The starting design is a 79-residue, three-helix minibinder modelled against an acetyltransferase (GNAT) domain-containing protein from Bacillaceae. All structures and binding outcomes here are computed predictions, with no experiment behind them.

Target sequence: MKNIESNSYVDFLDIRDYAIAGQIFSLQQSAYQVEAKLIGTQKIPPLMETLEQLMDCGETFLGYYEQEELIGALSYKRKGGEVDIYRMMVNPDHFRKGIAKNLLYDLERRHGDVKQILISTGAQNLPAVKLYEKLGFIVIGDTVVCEGLILSRFLKIKG

Starting design: MTEPQRNAEAVRQRYLAASDRLADAPNDPDVIIDYHNTAQDFVLANADATADDPEMEDWLELLNFFMRDVSGFARRKLQ

Binder helix 1 lies along target residues I39 to M48, while helix 2 reaches the target's G122 to P127 and C146 to L151 segments. Helix 3 runs across the site, meeting the target helix that carries Y32 and E35, the strand that carries Y86, R87 and M88, and the helix around L131. Each round mutates the incumbent, the best design so far, and is judged against it. Mutations always refer to binder residues.

Round 1 makes E61S+F66R+F73L, and predicted binding drops sharply. In the incumbent, binder F66 sits among target Y32, E35, I39, I44 and P46, while binder E61 touches target L131 and binder F73 rests on target P45. The variant cannot be placed reliably, so its contacts are unknown. A charge in the largely nonpolar surroundings of binder position 66 is a plausible cause, but the three mutations are not separated.

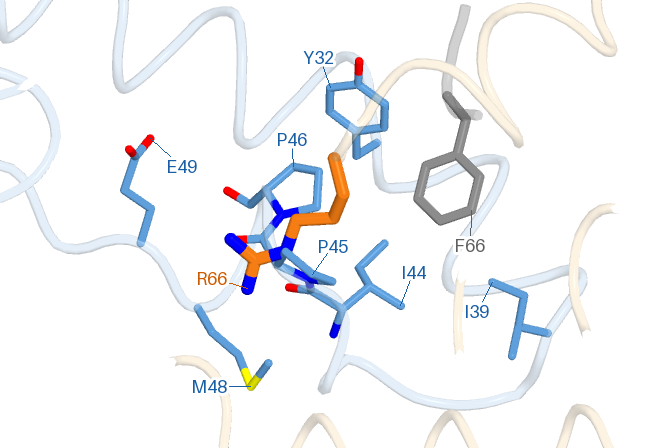
F66R, with the variant laid onto the earlier design's pose, shows the old side chain in gray, the new one in orange and target residues including Y32, I39, I44 and P46 in blue. Only one of the repeated predictions is pictured each time, with dashes for its possible hydrogen bonds; some don't hold up in repeat predictions, and the text doesn't count them.

In round 2, R76H shifts predicted binding unfavorably. Binder R76 forms a salt bridge with target E59 and lies against target Y86, although it is also near the like charge of target R87. Histidine keeps no stable contact, and binder D69 loses its packing against target R87. Arginine's reach and charge pairing seem to outweigh the nearby repulsion, and it stays.

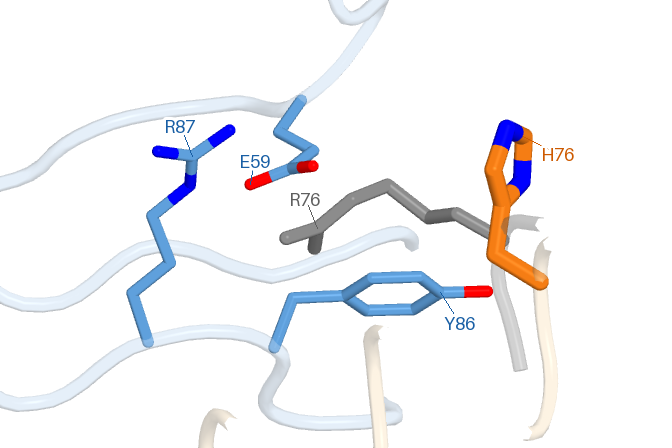
R76H is shown with target E59, Y86 and R87.

Round 3 evaluates R68L, which is predicted to bind far more strongly than the incumbent. The arginine hydrogen-bonds to the backbone of target Y86 and S120 and touches target Y86 and I119, whereas leucine lies against target Y86 and R87. Binder F65 gains target L135, and binder D69 gains target P46 while losing its hydrogen bonds to target Y32 and M88. A compact nonpolar side chain probably suits this site because it avoids the cost of stripping water from a charge. R68L is carried forward.

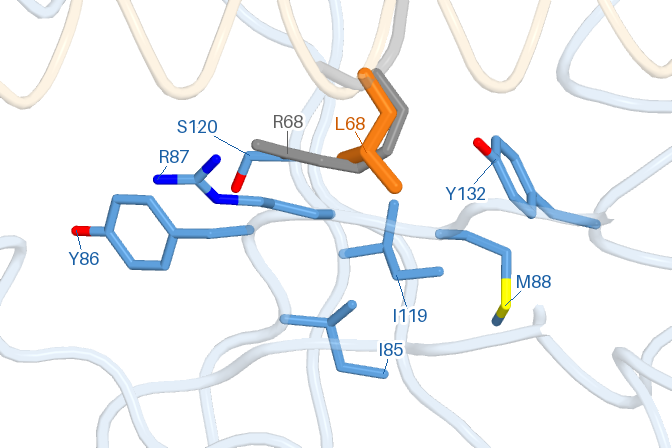
R68L is shown among target residues including Y86, R87, I119 and S120.

With M67L in round 4, predicted binding stays level. Methionine touches target N125, and leucine touches target G122 instead. Binder Q40 and L44 pick up target A123, but binder A47, L63 and F65 each give up packing elsewhere. The gains and losses may simply cancel, and the incumbent keeps M67.

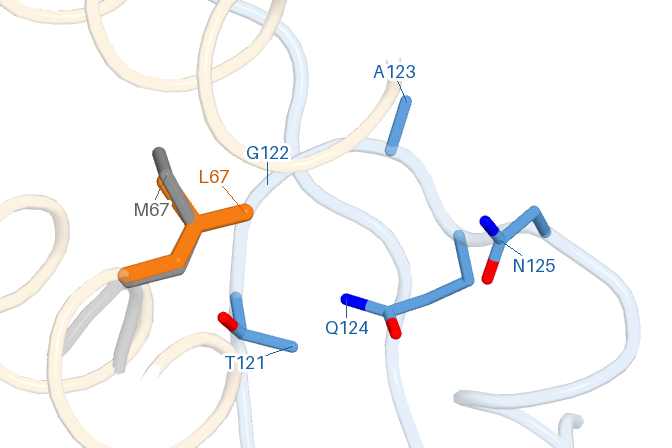
M67L is shown beside the target stretch from T121 to N125.

In round 5, N64E+L68Q+D69L moves computed binding in the weaker direction. Binder E64 keeps the hydrogen bond to target N125 and adds others to target T121 and Y132. Binder Q68 trades leucine's packing for hydrogen bonds to the backbone of target I85, Y86 and M88, and binder L69 adds contact with target R87. The new bonds may not repay the cost of burying polar groups, though no single mutation can be blamed. The set is dropped.

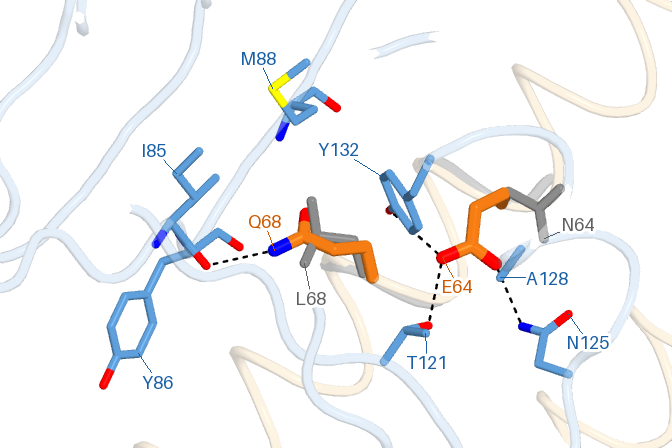
L68Q and N64E are shown with target residues including I85, Y86, M88, T121, N125 and Y132.

Round 6 evaluates W59D, and the variant is expected to bind about as strongly as the incumbent. Tryptophan covers target V34 and L38, whereas aspartate only grazes L38. Binder R75 gains a hydrogen bond to target Y86, and helix 1 loses some packing against target I39 and K43. The large ring appears to contribute little overall, and the incumbent is unchanged.

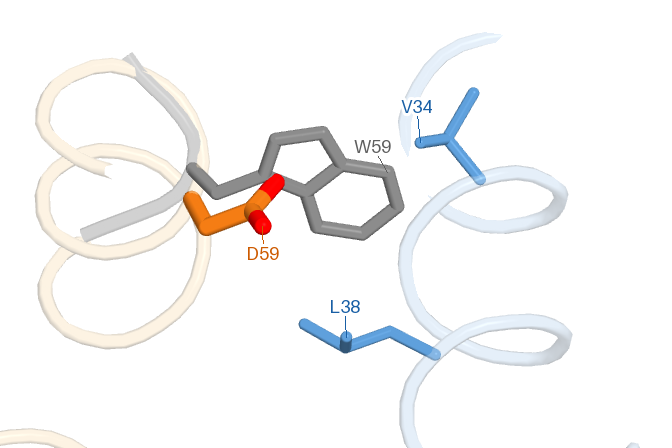
W59D is shown next to target V34 and L38.

Given Y15L in round 7, predicted binding rises. Both tyrosine and leucine rest against target I39, and the only other change is that binder S71 loses contact with target T121. Leucine is a reasonable partner for an aliphatic side chain, but the contacts do not explain the gain. Y15L joins R68L in the incumbent.

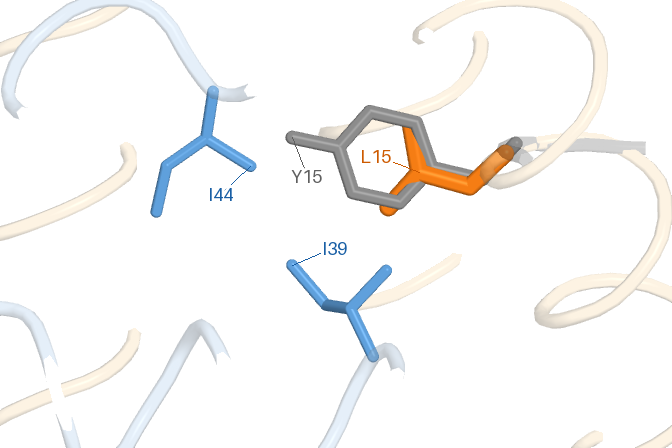
Y15L is shown with target I39 and I44.

In round 8, L16V+N46F+W59D shifts modelled binding favorably. Binder V16 keeps target I39 but gives up leucine's contacts with target G40 and T41. Binder F46 settles against target L38, which the asparagine hardly reaches, and binder position 59 moves from target V34 to L38. Elsewhere, binder L60, L62 and S71 gain packing, while binder Q40 loses hydrogen bonds and binder F42 leaves target L38. Better nonpolar cover of that leucine may help, but N46F is never tested alone. All three mutations are carried forward.

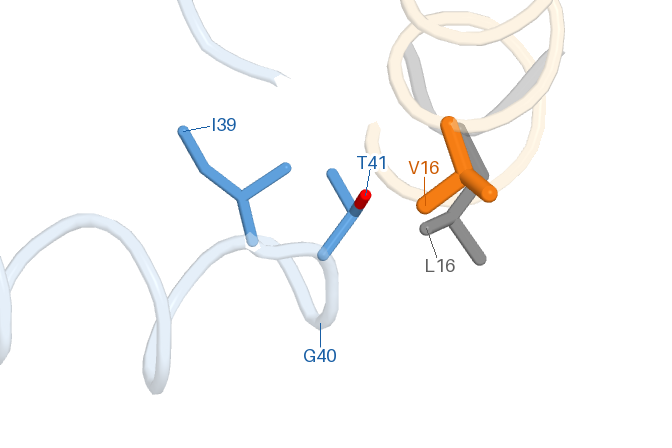
L16V is shown with target I39, G40 and T41.

Round 9 evaluates L68I, whose predicted binding matches the incumbent's. Isoleucine keeps leucine's contacts with target Y86 and R87 and adds target I119 and Y132, while binder L62 and N64 lose some packing. Either aliphatic shape seems to serve here, and the wider contact brings no clear benefit. Binder L68 stays.

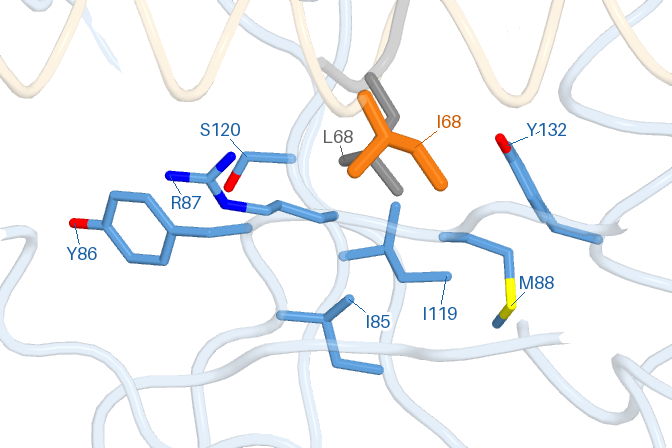
L68I is shown among target residues including Y86, R87, I119 and Y132.

With Y35F+L62K+F66R in round 10, computed binding falls steeply. Binder F35 adds target I44 to its contact with P45, and binder K62 exchanges target E35 for P92. Binder R66 forms a salt bridge with target E35 and a hydrogen bond to the backbone of target M88, but loses the ring's contacts with target I39, I44 and P46. The polar bonds probably cannot replace that packing, although the other mutations may share the blame. None is kept.

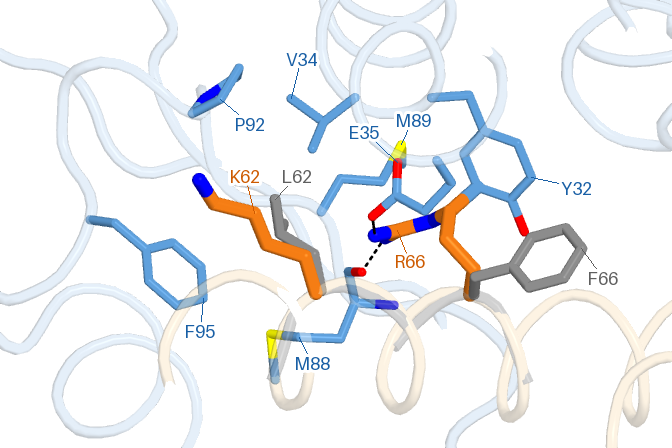
F66R and L62K are shown with target residues including Y32, E35, M88, P92 and F95.

In round 11, placing E57R+N64R+S71N in the incumbent weakens predicted binding. Binder E57 only brushes target R96, and arginine there finds no lasting partner. Binder R64 hydrogen-bonds to the backbone of target P127 in place of asparagine's bond to target N125. Binder N71 still touches target T121 and L151 but lacks serine's bond to the backbone of target G122. Either lost bond could matter, as could the added positive charge, and the set is dropped.

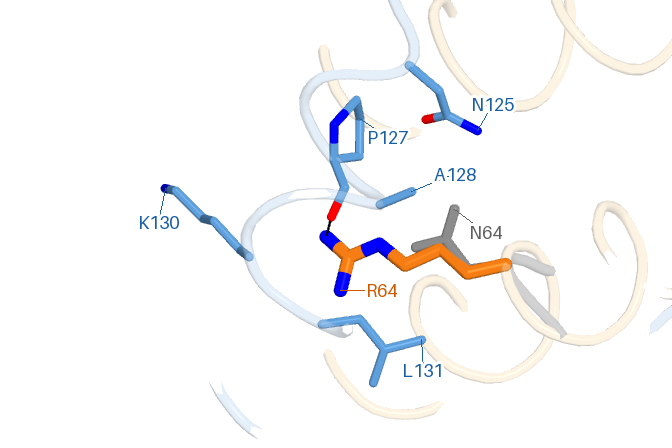
N64R is shown with target N125, P127, A128, K130 and L131.

Round 12 evaluates F73Y, which is modelled to bind about as well as the incumbent. Both rings rest on target P45, and the added hydroxyl finds no partner on the target. Aromatic faces pair well with proline, which may be all this position needs. Binder F73 is retained.

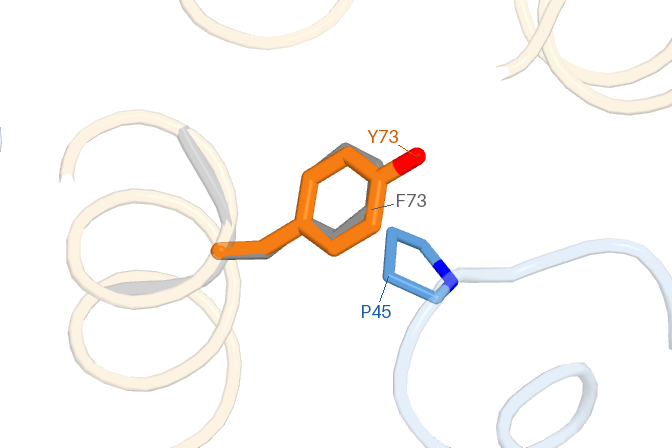
F73Y is shown beside target P45.

Given H36Y in round 13, predicted binding holds steady. Histidine touches target L149, while tyrosine also reaches target G122 and L151 and hydrogen-bonds to the backbone of target I150. Binder Q40 and A74 gain contacts too, but binder S71 loses target L151. The contacts do not show why this fuller interface brings no gain, and the incumbent keeps H36.

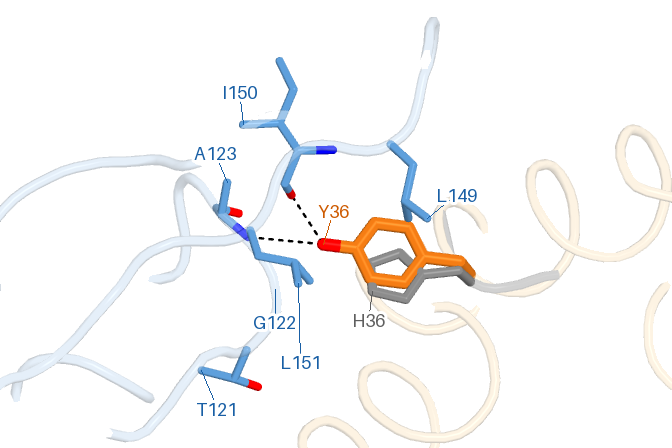
H36Y is shown with target residues including G122, L149, I150 and L151.

In round 14, N64Y leaves expected binding about where it was. Like asparagine, tyrosine hydrogen-bonds to target N125 and lies against target P127, A128 and L131. A hydrogen bond forms from its backbone to target Y132, while binder L60 loses target P127 and binder L62 loses target E35. The site appears to have room for a ring without rewarding it, so binder N64 stays.

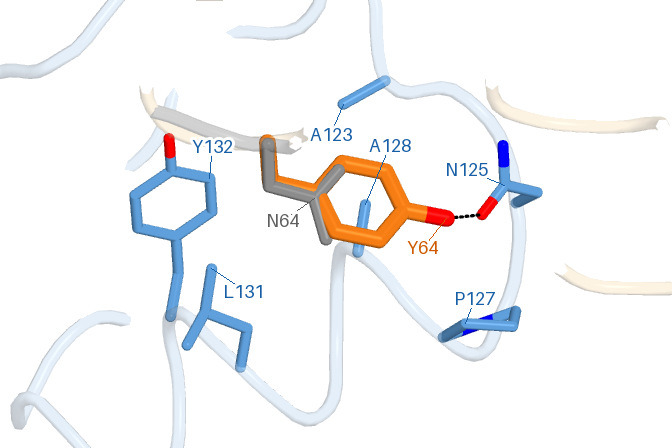
N64Y is shown with target residues including N125, P127, L131 and Y132.

Round 15 evaluates N64F, and predicted affinity is on a par with the incumbent's. Phenylalanine preserves the packing against target P127, A128 and L131 but cannot hydrogen-bond to target N125, and binder L60 again loses target P127. That bond therefore looks dispensable, at least when a ring fills the site, and its loss alone is unlikely to explain round 11. The incumbent is unchanged.

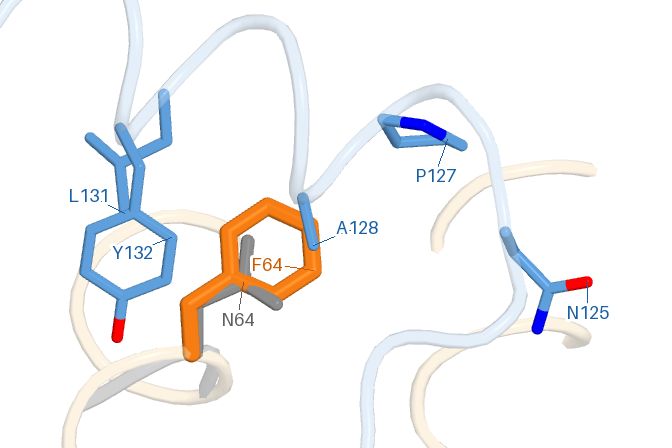
N64F is shown with target N125, P127, A128, L131 and Y132.

With F66A in round 16, modelled binding drops. Alanine still touches target Y32 and E35 but is too short to reach target I39, I44 and P46. No other contact changes and no charge is introduced, so this is the most direct evidence that the ring's nonpolar packing matters. Binder F66 is retained.

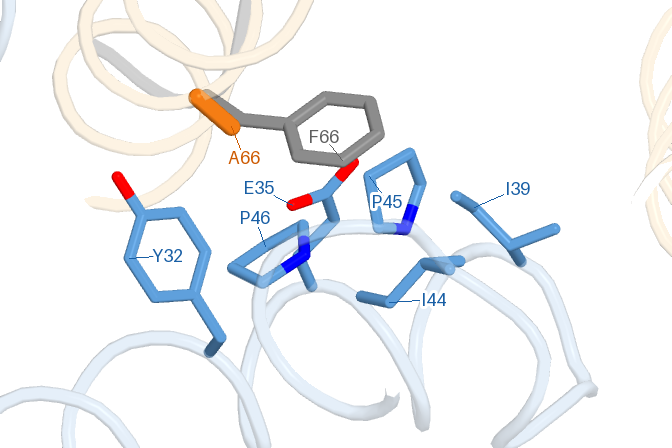
F66A is shown with target Y32, E35, I39, I44, P45 and P46.

In round 17, L62F+F66R+R75Y shifts predicted binding strongly for the worse. Binder F62 adds target A31 and Y32 to leucine's contacts. Binder R66 again pairs with target E35 while losing target I39 and I44. Binder Y75 touches target V145 and L151 but gives up arginine's salt bridge to target D84 and hydrogen bond to target Y86. Every set containing F66R fares very poorly, which points to that mutation without isolating it. This set is also dropped.

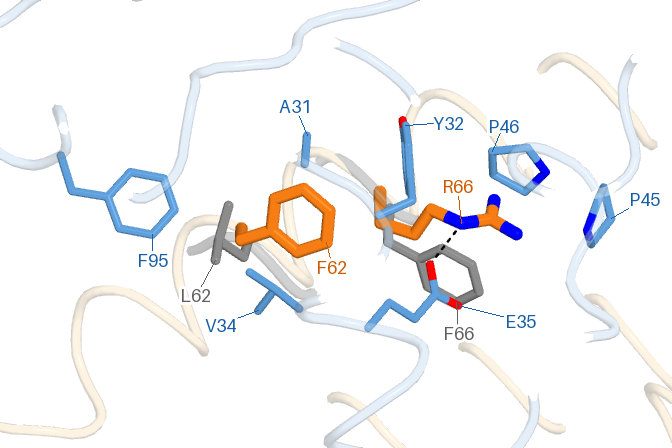
F66R and L62F are shown with target residues including A31, Y32, E35, P46 and F95.

Round 18 evaluates E57I, which is computed to bind about as strongly as the incumbent. Glutamate makes only glancing contact with target R96, and isoleucine has no persistent partner. The position seems too peripheral for this swap to matter, and binder E57 stays.

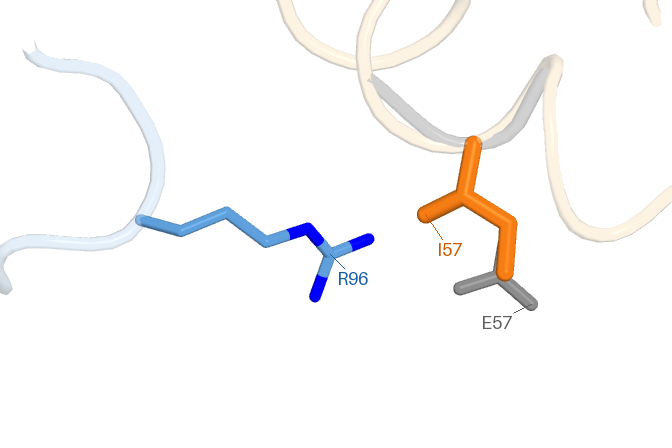
E57I is shown with target R96.

The best design overall is the incumbent from round 8, which carries Y15L+L16V+N46F+W59D+R68L. It is predicted to bind far more strongly than the starting design, and its interface is modelled with confidence.

Final design: MTEPQRNAEAVRQRLVAASDRLADAPNDPDVIIDYHNTAQDFVLAFADATADDPEMEDDLELLNFFMLDVSGFARRKLQ

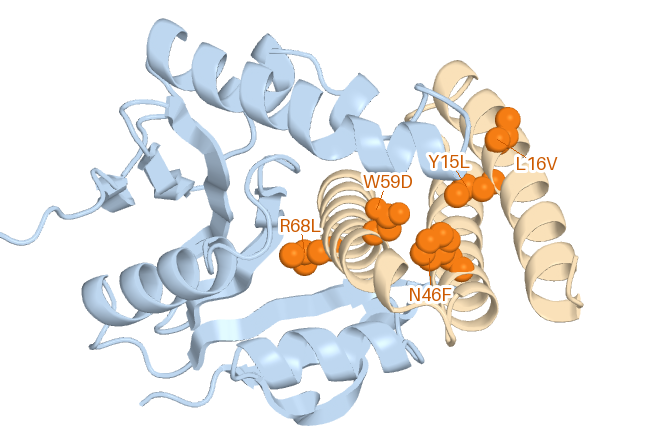
The whole final complex is shown with the target in pale blue, the binder in pale orange and the side chains that differ from the start as orange spheres.

Against this target, the predictions favor a binder anchored by nonpolar side chains in the middle of helix 3. Binder position 66 does best with phenylalanine, reaching target Y32, I39, I44 and P46, and position 68 with leucine or isoleucine against target Y86 and R87. Toward the end of that helix, arginine is preferred to histidine at position 76, where it pairs with target E59. Binder R75 pairs similarly with target D84, though it is never changed alone. Around target L38 and I39, the models favor leucine at binder position 15 and, as a group, V16, F46 and D59.

Binder positions 36, 57, 64, 67 and 73 tolerate the single mutations tried without a predicted gain. The changes to avoid are shrinking binder F66, putting arginine at position 68 and, judging from combined mutations, placing a charge at 66 or possibly 64. Above all, the predictions do not favor giving up nonpolar packing at the centre of the interface for extra hydrogen bonds or salt bridges.